# A nanobody against a muconolactone isomerase domain-containing protein

An arginine stands out on the largely nonpolar, mostly helical face of this muconolactone isomerase domain-containing protein. It offers a binder both a hydrocarbon stem to lie against and a charged tip to pair with.

The target sequence: MNFTLPLLMTLLPAAVIAQSQSGATSGMTNPPVPKTTEVLVIETPKQGVTFQQIIAVMPDEVRATAQLYLDGKIRQWYSRGDGRGVVFIIDATSEDEAKAIVESLPLSKQQLLDHQYVALGPFMPLRMLIGPAAQR

The starting nanobody (VHH): QVQLQESGGGLVQAGGSLRLSCKASGINFKYFLMTWYRQAPGKERELVALIFDERIIFTVDSVKGRFTISRDNVQNTVYLEMNNLKPEDTAVYYCNAYDLRKDKDYWGQGTQVTVSS

Folding the sequences together gives this model.
């Protein structure tokens, strides 16, 4: 019969793994980085992708990106100055979150694009950019 | 009810210019993606240009630099400015309005553009 206990086997390992990782290595190798408040995404057509492949998907692509814009998930969008694609500013707090949003779009689902992700946050204080003071 | 009315087509000599208009009624342009398609005899309908706002504009390479899409939100009208027309631009031009919230398309009846050599 179809009654099962598979649900009980998935809850414990994730919690234990998360606790182990945060307790074991924190503080030794964590560089000072800003809190992520948005993600820059640069899109480039993959090598060998034709203009006709892009055009075939473009109506669906723009419909989907316009919906994300109306929902507030895309804050800004730009055409690249080299004509090779677009740049998005995504409302996300991690690169993985931005990846989940952007790779749901039609061109990405058809594996026509490469993506570069850069997490962005508030400008860090100047002394953190200079590093330890030289005694000058 | 949503209605789209294309106008501005006609017969023009190669190298000439036309301005197509698509007047929309019953819609709020804010929530619509506006698109121009064209269909030449014996060919599939093809994308020409689309506009969502002043920042989301796409024009296919075969007409880039010659055709410009724009919109007037006060008059609820989308334009296709067509310059340096070529015989291969001969087609019926269709306006499409896509409702981004309802996931529904609306089409105009089309306007004929004929470019003679």
């Amino acid at each position: 019969m179809n009654f099962t206990l598979p649900l009980l086997m998935t809850l414990l390992p994730a919690a234990v793994i998360a606790q182990s990782q945060s307790g074991a290595t924190s503080g030794m190798t964590n560089p000072p980085v800003p809190k992520t408040t948005e993600v820059l995404v640069i899109e480039t057509p993959k090598q060998g992708v034709t203009f006709q492949q892009i055009i075939a998907v473009m109506p669906d692509e723009v419909r989907a990106t316009a919906q994300l814009y109306l929902d507030g998930k895309i804050r800004q969008w730009y055409s690249r100055g080299d004509g090779r694609g677009v740049v998005f500013i995504i409302d996300a707090t991690s690169e993985d979150e931005a990846k989940a949003i952007v790779e749901s779009l039609p061109l990405s689902k058809q594996q026509l694009l490469d993506h570069q992700y850069v997490a962005l946050g508030p400008f860090m204080p100047l002394r953190m950019l200079i590093g330890p003071a030289a005694q000058r | 009810q949503v209605q789209l009315q294309e106008s501005g087509g006609g017969l023009v000599q190669a190298g000439g210019s036309l301005r197509l208009s698509c007047k929309a009624s019953g819609i709020n342009f804010k929530y619509f993606l506006m698109t121009w398609y064209r269909q030449a005899p014996g060919k599939e309908r093809e994308l020409v240009a689309l506009i969502f706002d002043e920042r989301i504009i796409f024009t296919v390479d075969s007409v880039k630099g010659r055709f410009t899409i724009s919109r007037d939100n006060v008059q609820n009208t989308v334009y296709l400015e067509m310059n340096n027309l070529k015989p291969e631009d001969t087609a019926v031009y269709y306006c499409n309005a896509y409702d981004l919230r309802k996931d529904k398309d609306y089409w105009g009846q089309g306007t004929q553009v004929t470019v003679s050599s």

All structures and binding changes here are computed predictions for each variant, not measurements. Residues are numbered sequentially along each chain, without an antibody scheme.

At the start, that arginine, the target's Arg63, touches binder Leu33, Tyr98 and Leu100 and forms a salt bridge with binder Asp105. CDR2 covers the target's Met58, Val62, Ala66, Tyr69, Leu70 and Trp77, while the framework meets its Phe51, Ile55 and Pro59. Every mutation is made in the binder, and each candidate is compared with the parent sequence, the best design up to that point.

## CDR2 and CDR3 along the helical face

When Leu50→Arg + Arg101→Leu is introduced into the parent sequence, predicted binding declines sharply. Binder Leu50 originally rests on target Val62, and binder Arg101 only grazes target Leu70; the candidate cannot be placed reliably. Burying a charge against valine is a plausible cause, though the two mutations are not separated.

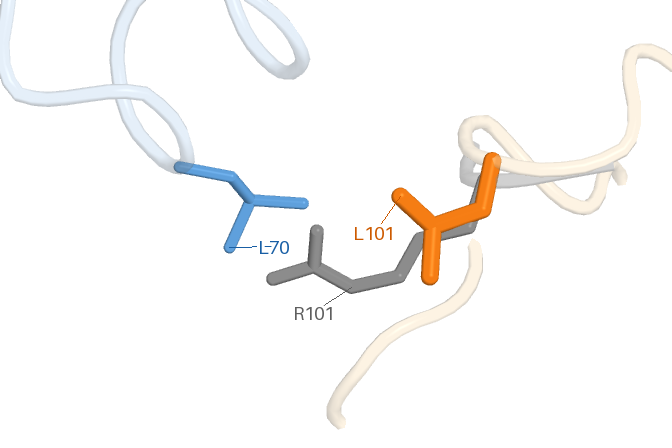
Arg101→Leu beside target Leu70, with the candidate laid onto the earlier pose, the old side chain gray, the new one orange and the target blue. Dashes in these pictures mark polar contacts in a single prediction; the text counts only contacts that most of the models share.

Asp53→Gly + Phe58→Leu is predicted to make the nanobody neither tighter nor looser, and the parent sequence stays. Glycine gives up a marginal contact with target Tyr69, while leucine keeps target Met58 and adds target Ile55. Binder position 58 may therefore not need an aromatic ring.

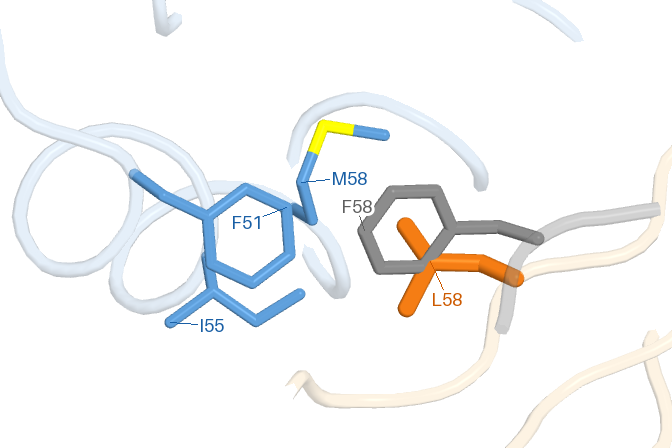
Phe58→Leu with target Phe51, Ile55 and Met58.

Leu100→Tyr renders the modelled binder much less sticky toward the target. The CDR3 leucine fits among target Arg63, Ala66, Gln67 and Leu70, its backbone hydrogen-bonded to that glutamine. With tyrosine no dependable arrangement emerges, suggesting that the ring is too bulky for this spot.

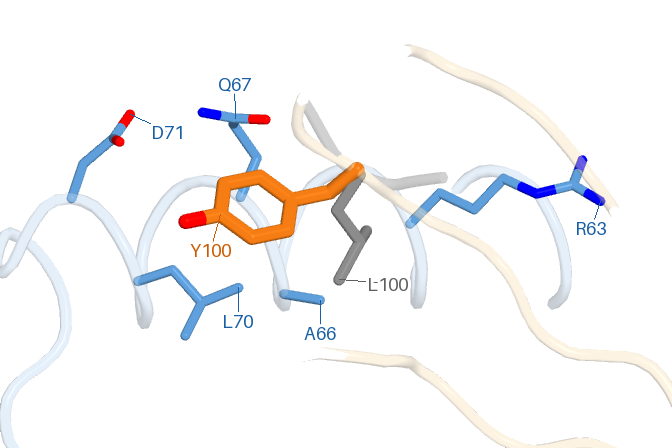
Leu100→Tyr with target Arg63, Ala66, Gln67, Leu70 and Asp71.

The binder is altered by Phe58→Tyr, and its predicted grip loosens. Tyrosine touches target Ile55 and Met58, just as leucine does, so the contacts alone do not explain the decline. Its hydroxyl may be poorly accommodated among these nonpolar neighbors.

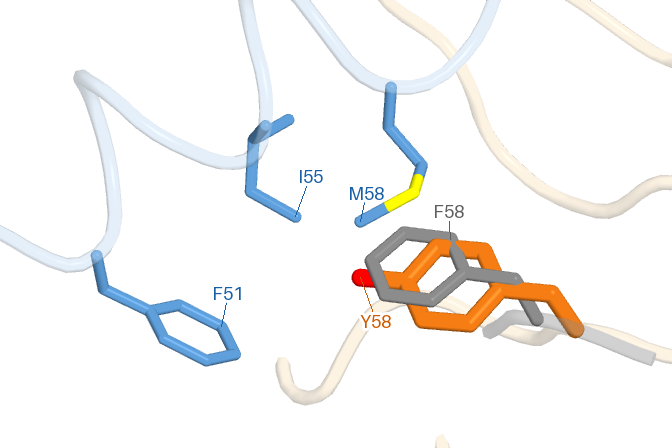
Phe58→Tyr with target Phe51, Ile55 and Met58.

## The edge at target Leu70 and Trp77

Once Tyr31→Trp is introduced, the nanobody is predicted to bind more weakly. The larger CDR1 ring settles on target Leu70, which tyrosine only brushes, and binder Asp53 gains a hydrogen bond to target Tyr69. However, binder Phe52 leaves target Trp77, and binder Leu100 loses its packing and hydrogen bond with target Gln67. The local gain seems to be paid for in the neighboring loops.

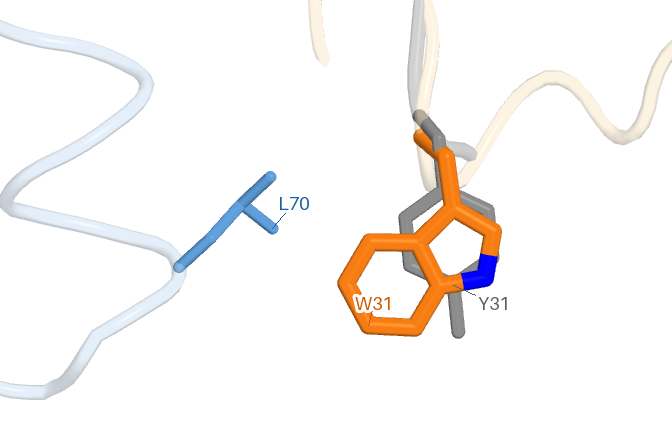
Tyr31→Trp beside target Leu70.

When Ile56→Met enters the parent sequence, computed binding holds steady, and the mutation is not kept. Isoleucine in CDR2 touches target Trp77; the longer methionine also reaches target Val62, Thr65 and Ala66. The cost of ordering a flexible side chain may offset the added contact.

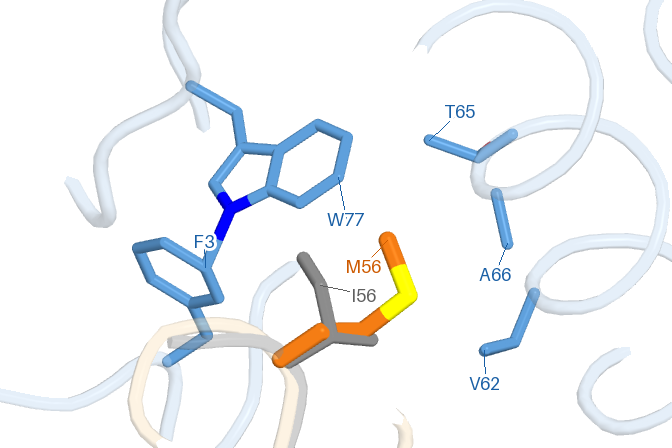
Ile56→Met with target Val62, Thr65, Ala66 and Trp77, the old binder laid onto the new pose.

## Around target Arg63 and Ala66

Tyr98→Lys is expected to make a far looser binder. The CDR3 tyrosine lies against target Arg63, whereas the lysine candidate finds no convincing placement. Replacing an aromatic surface with a positive charge probably both removes packing and repels the arginine.

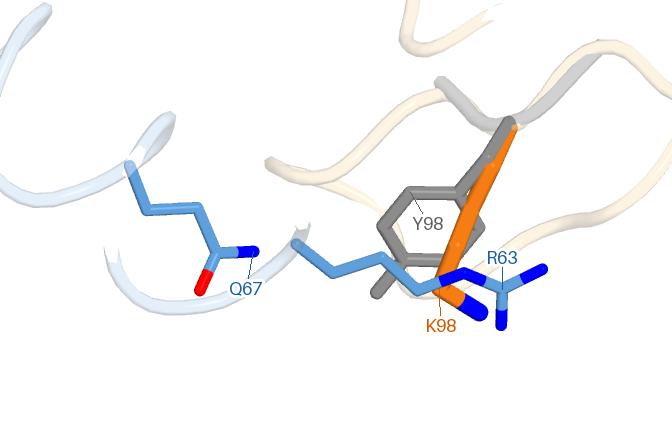
Tyr98→Lys with target Arg63 and Gln67, the candidate laid onto the earlier pose.

Phe52→Val leaves the binder less adherent in the prediction. The CDR2 phenylalanine spans target Ala66, Tyr69, Leu70 and Trp77, but valine reaches only the alanine, and binder Leu100 also loses touch with target Arg63. Valine appears too short to fill this space.

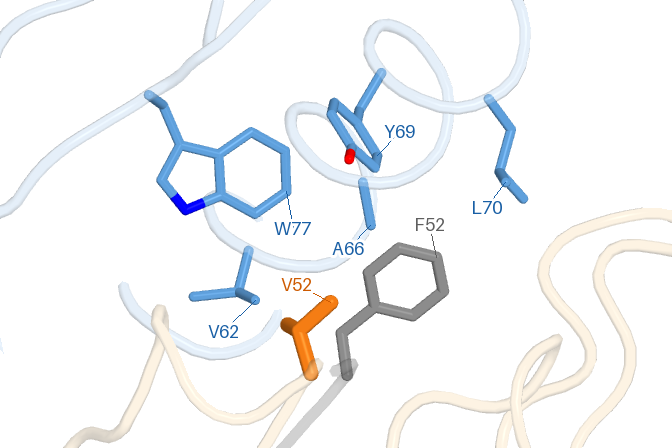
Phe52→Val with target Val62, Ala66, Tyr69, Leu70 and Trp77.

The binder is changed by Leu33→Ile. Its predicted grip tightens, and this candidate becomes the parent sequence. The CDR1 isoleucine retains target Val62 and Arg63 and adds target Ala66, so branching nearer the backbone seems to suit the helix surface. The gain comes despite the loss of the backbone hydrogen bond between binder Leu100 and target Gln67.

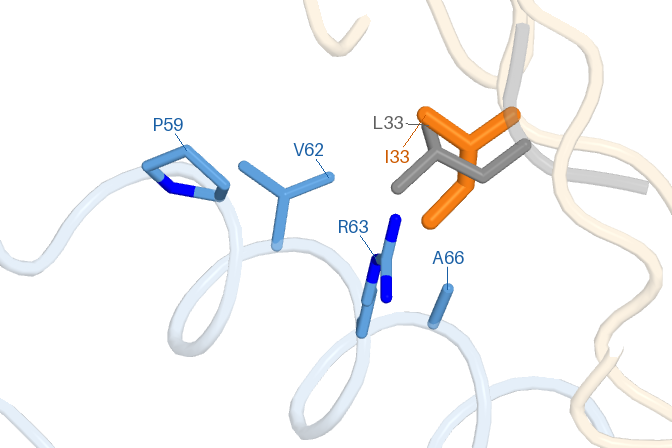
Leu33→Ile with target Pro59, Val62, Arg63 and Ala66.

Once Tyr98→Phe + Asp105→Tyr is introduced, predicted binding becomes much weaker. In the parent sequence both CDR3 residues engage target Arg63, through packing and a salt bridge respectively; the candidate has no trustworthy bound structure. Loss of the charge pair is the likelier cause, but the missing hydroxyl or the added bulk may contribute.

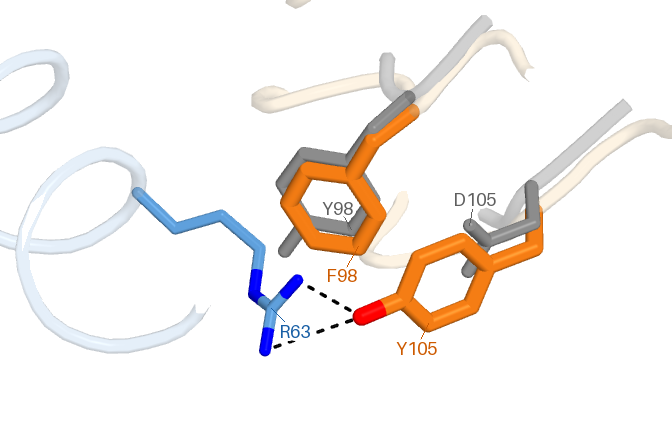
Tyr98→Phe + Asp105→Tyr around target Arg63.

## CDR2 and the nonpolar center

When Glu54→Asp is introduced, predicted binding stays about level, and the parent sequence is retained. Neither acid makes lasting contact with the target from this CDR2 position, so shortening the side chain while keeping its charge presumably matters little.

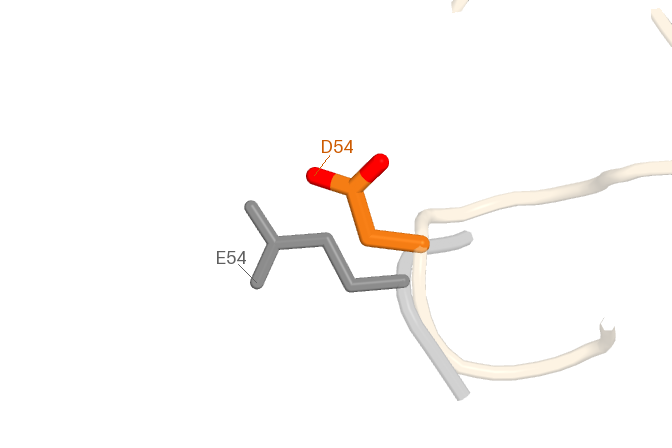
Glu54→Asp, with no target residue near enough to be drawn.

Leu50→Ile + Leu100→Val is predicted to make a tighter binder, and both mutations join Ile33 in the parent sequence. Binder Ile50 extends from target Val62 to target Met58 and Pro59. Binder Val100 keeps target Ala66 and Leu70 and trades target Arg63 for Gln67. Both new side chains branch at the β-carbon and may sit more snugly on the helix, but neither can be credited alone.

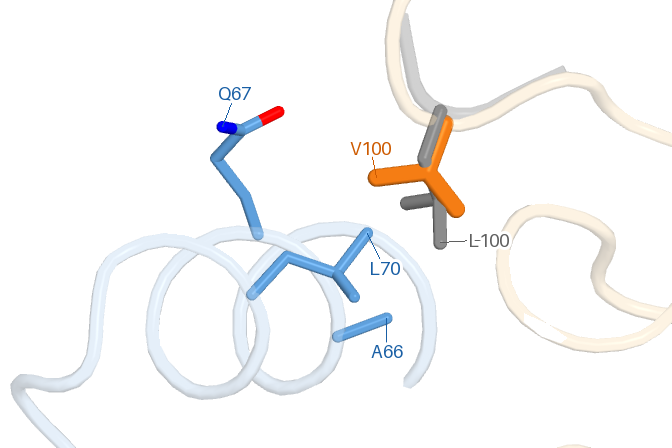
Leu100→Val with target Ala66, Gln67 and Leu70, the old binder laid onto the new pose.

Phe52→Leu renders the modelled binder far less sticky. Leucine holds target Tyr69 and Trp77 but lets go of Ala66 and Leu70, and the nanobody shifts. Binder Asp53 and Ile56 now lean on target Tyr69, and binder Arg55 hydrogen-bonds to the backbone of target Arg75, yet binder Ile33 loses target Val62, Arg63 and Ala66. Together with the valine result, this suggests that the phenyl ring helps seat the whole interface.

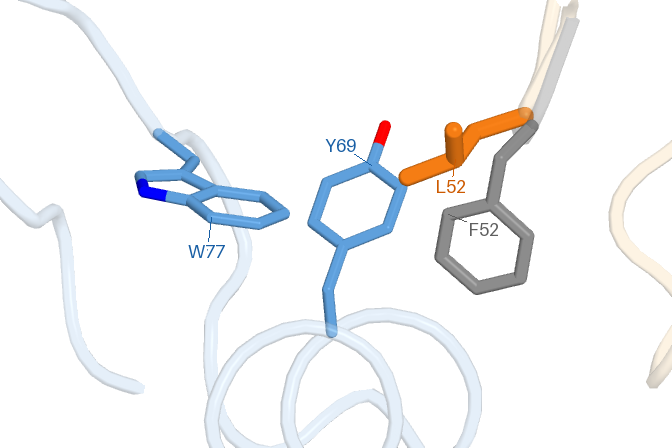
Phe52→Leu with target Tyr69 and Trp77, the old binder laid onto the new pose.

The binder is altered by Ile33→Leu + Val100→Leu, and its computed grip loosens greatly. Binder Leu33 loses target Ala66, and binder Leu100 exchanges target Gln67 for Arg63. In addition, binder Phe52 parts from target Trp77, and binder Asp53 loses a hydrogen bond that the parent sequence now makes to target Tyr69. This candidate differs from the start only by Ile50, so that residue alone does not appear to account for the gains so far.

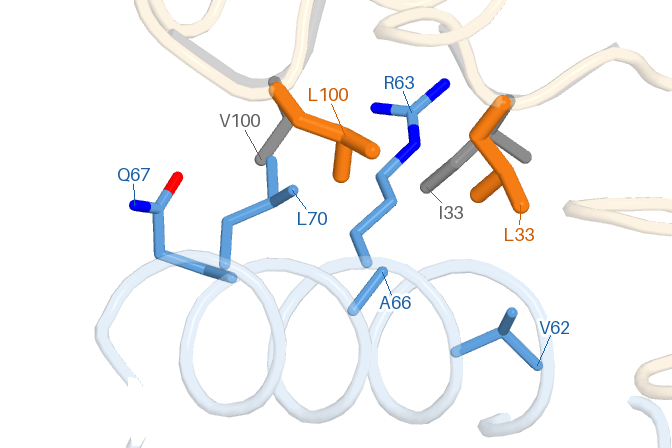
Ile33→Leu + Val100→Leu with target Val62, Arg63, Ala66, Gln67 and Leu70.

## The polar rim

Once Asp53→Gly is introduced by itself, the nanobody is predicted to be neither tighter nor weaker, and the aspartate stays. The hydrogen bond to target Tyr69 disappears, as does the contact of binder Phe52 with that ring. Such a bond may be worth little where water can replace it.

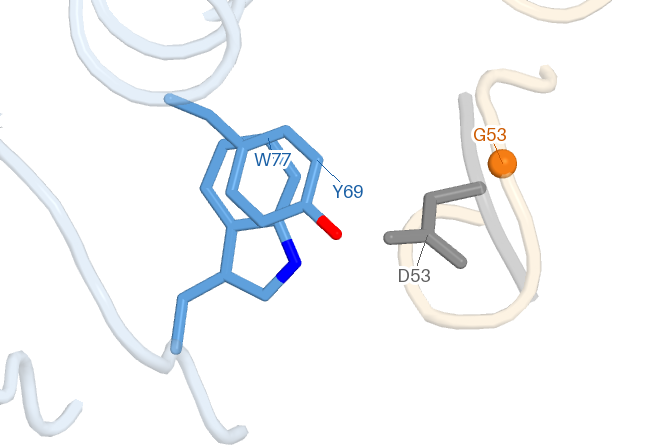
Asp53→Gly with target Tyr69 and Trp77.

When Asp103→Lys is introduced, predicted binding improves, and the mutation is carried forward. The CDR3 aspartate has no persistent target contact, and lysine only skims target Gln67, so direct contacts hardly explain the gain. Longer-range electrostatics or a change in the loop's preferred shape might be responsible.

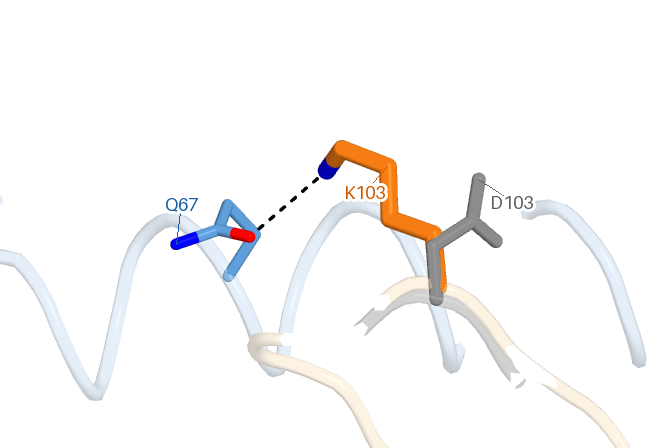
Asp103→Lys beside target Gln67.

Lys102→Arg is expected to leave the binder about as tight as the parent sequence, and is not adopted. Neither side chain consistently reaches the target from this CDR3 position, and the positive charge is conserved.

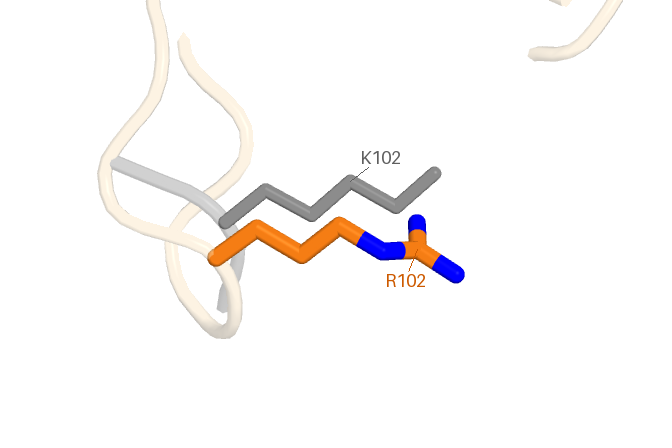
Lys102→Arg, with no target residue near enough to be drawn.

## The interface as a whole

The best design carries Leu33→Ile + Leu50→Ile + Leu100→Val + Asp103→Lys. It is predicted to bind far better than the starting nanobody, and its interface is modelled with confidence.

Its sequence: QVQLQESGGGLVQAGGSLRLSCKASGINFKYFIMTWYRQAPGKERELVAIIFDERIIFTVDSVKGRFTISRDNVQNTVYLEMNNLKPEDTAVYYCNAYDVRKKKDYWGQGTQVTVSS

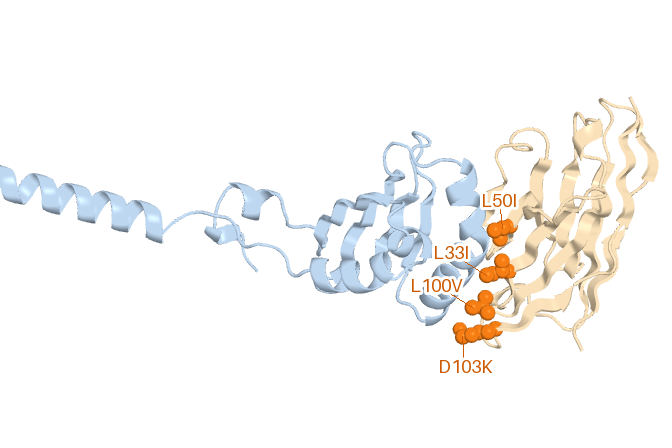
The final complex, with the target pale blue, the binder pale orange and the side chains that differ from the start as orange spheres.

The predictions favor compact, β-branched nonpolar residues along the target helix from Met58 to Leu70: Ile33 in the binder, with Ile50 and Val100 supported as a pair. They favor phenylalanine at binder position 52, beside target Ala66, Tyr69 and Leu70, and the combination of binder Tyr98 and Asp105 at target Arg63.

Binder positions 56 and 58 appear to accept other nonpolar side chains, while framework Leu47, Val60 and Asp61 keep their contacts but remain untested. At the rim, lysine is preferred to aspartate at binder position 103, and the mutations tried at 53, 54 and 102 make little difference.

The predictions argue against a smaller aliphatic residue at binder position 52, tyrosine at 58 or 100, tryptophan at 31 and lysine at 98. On the less certain evidence of paired mutations, they also argue against burying a charge at position 50 or removing the acid that pairs with the target's arginine.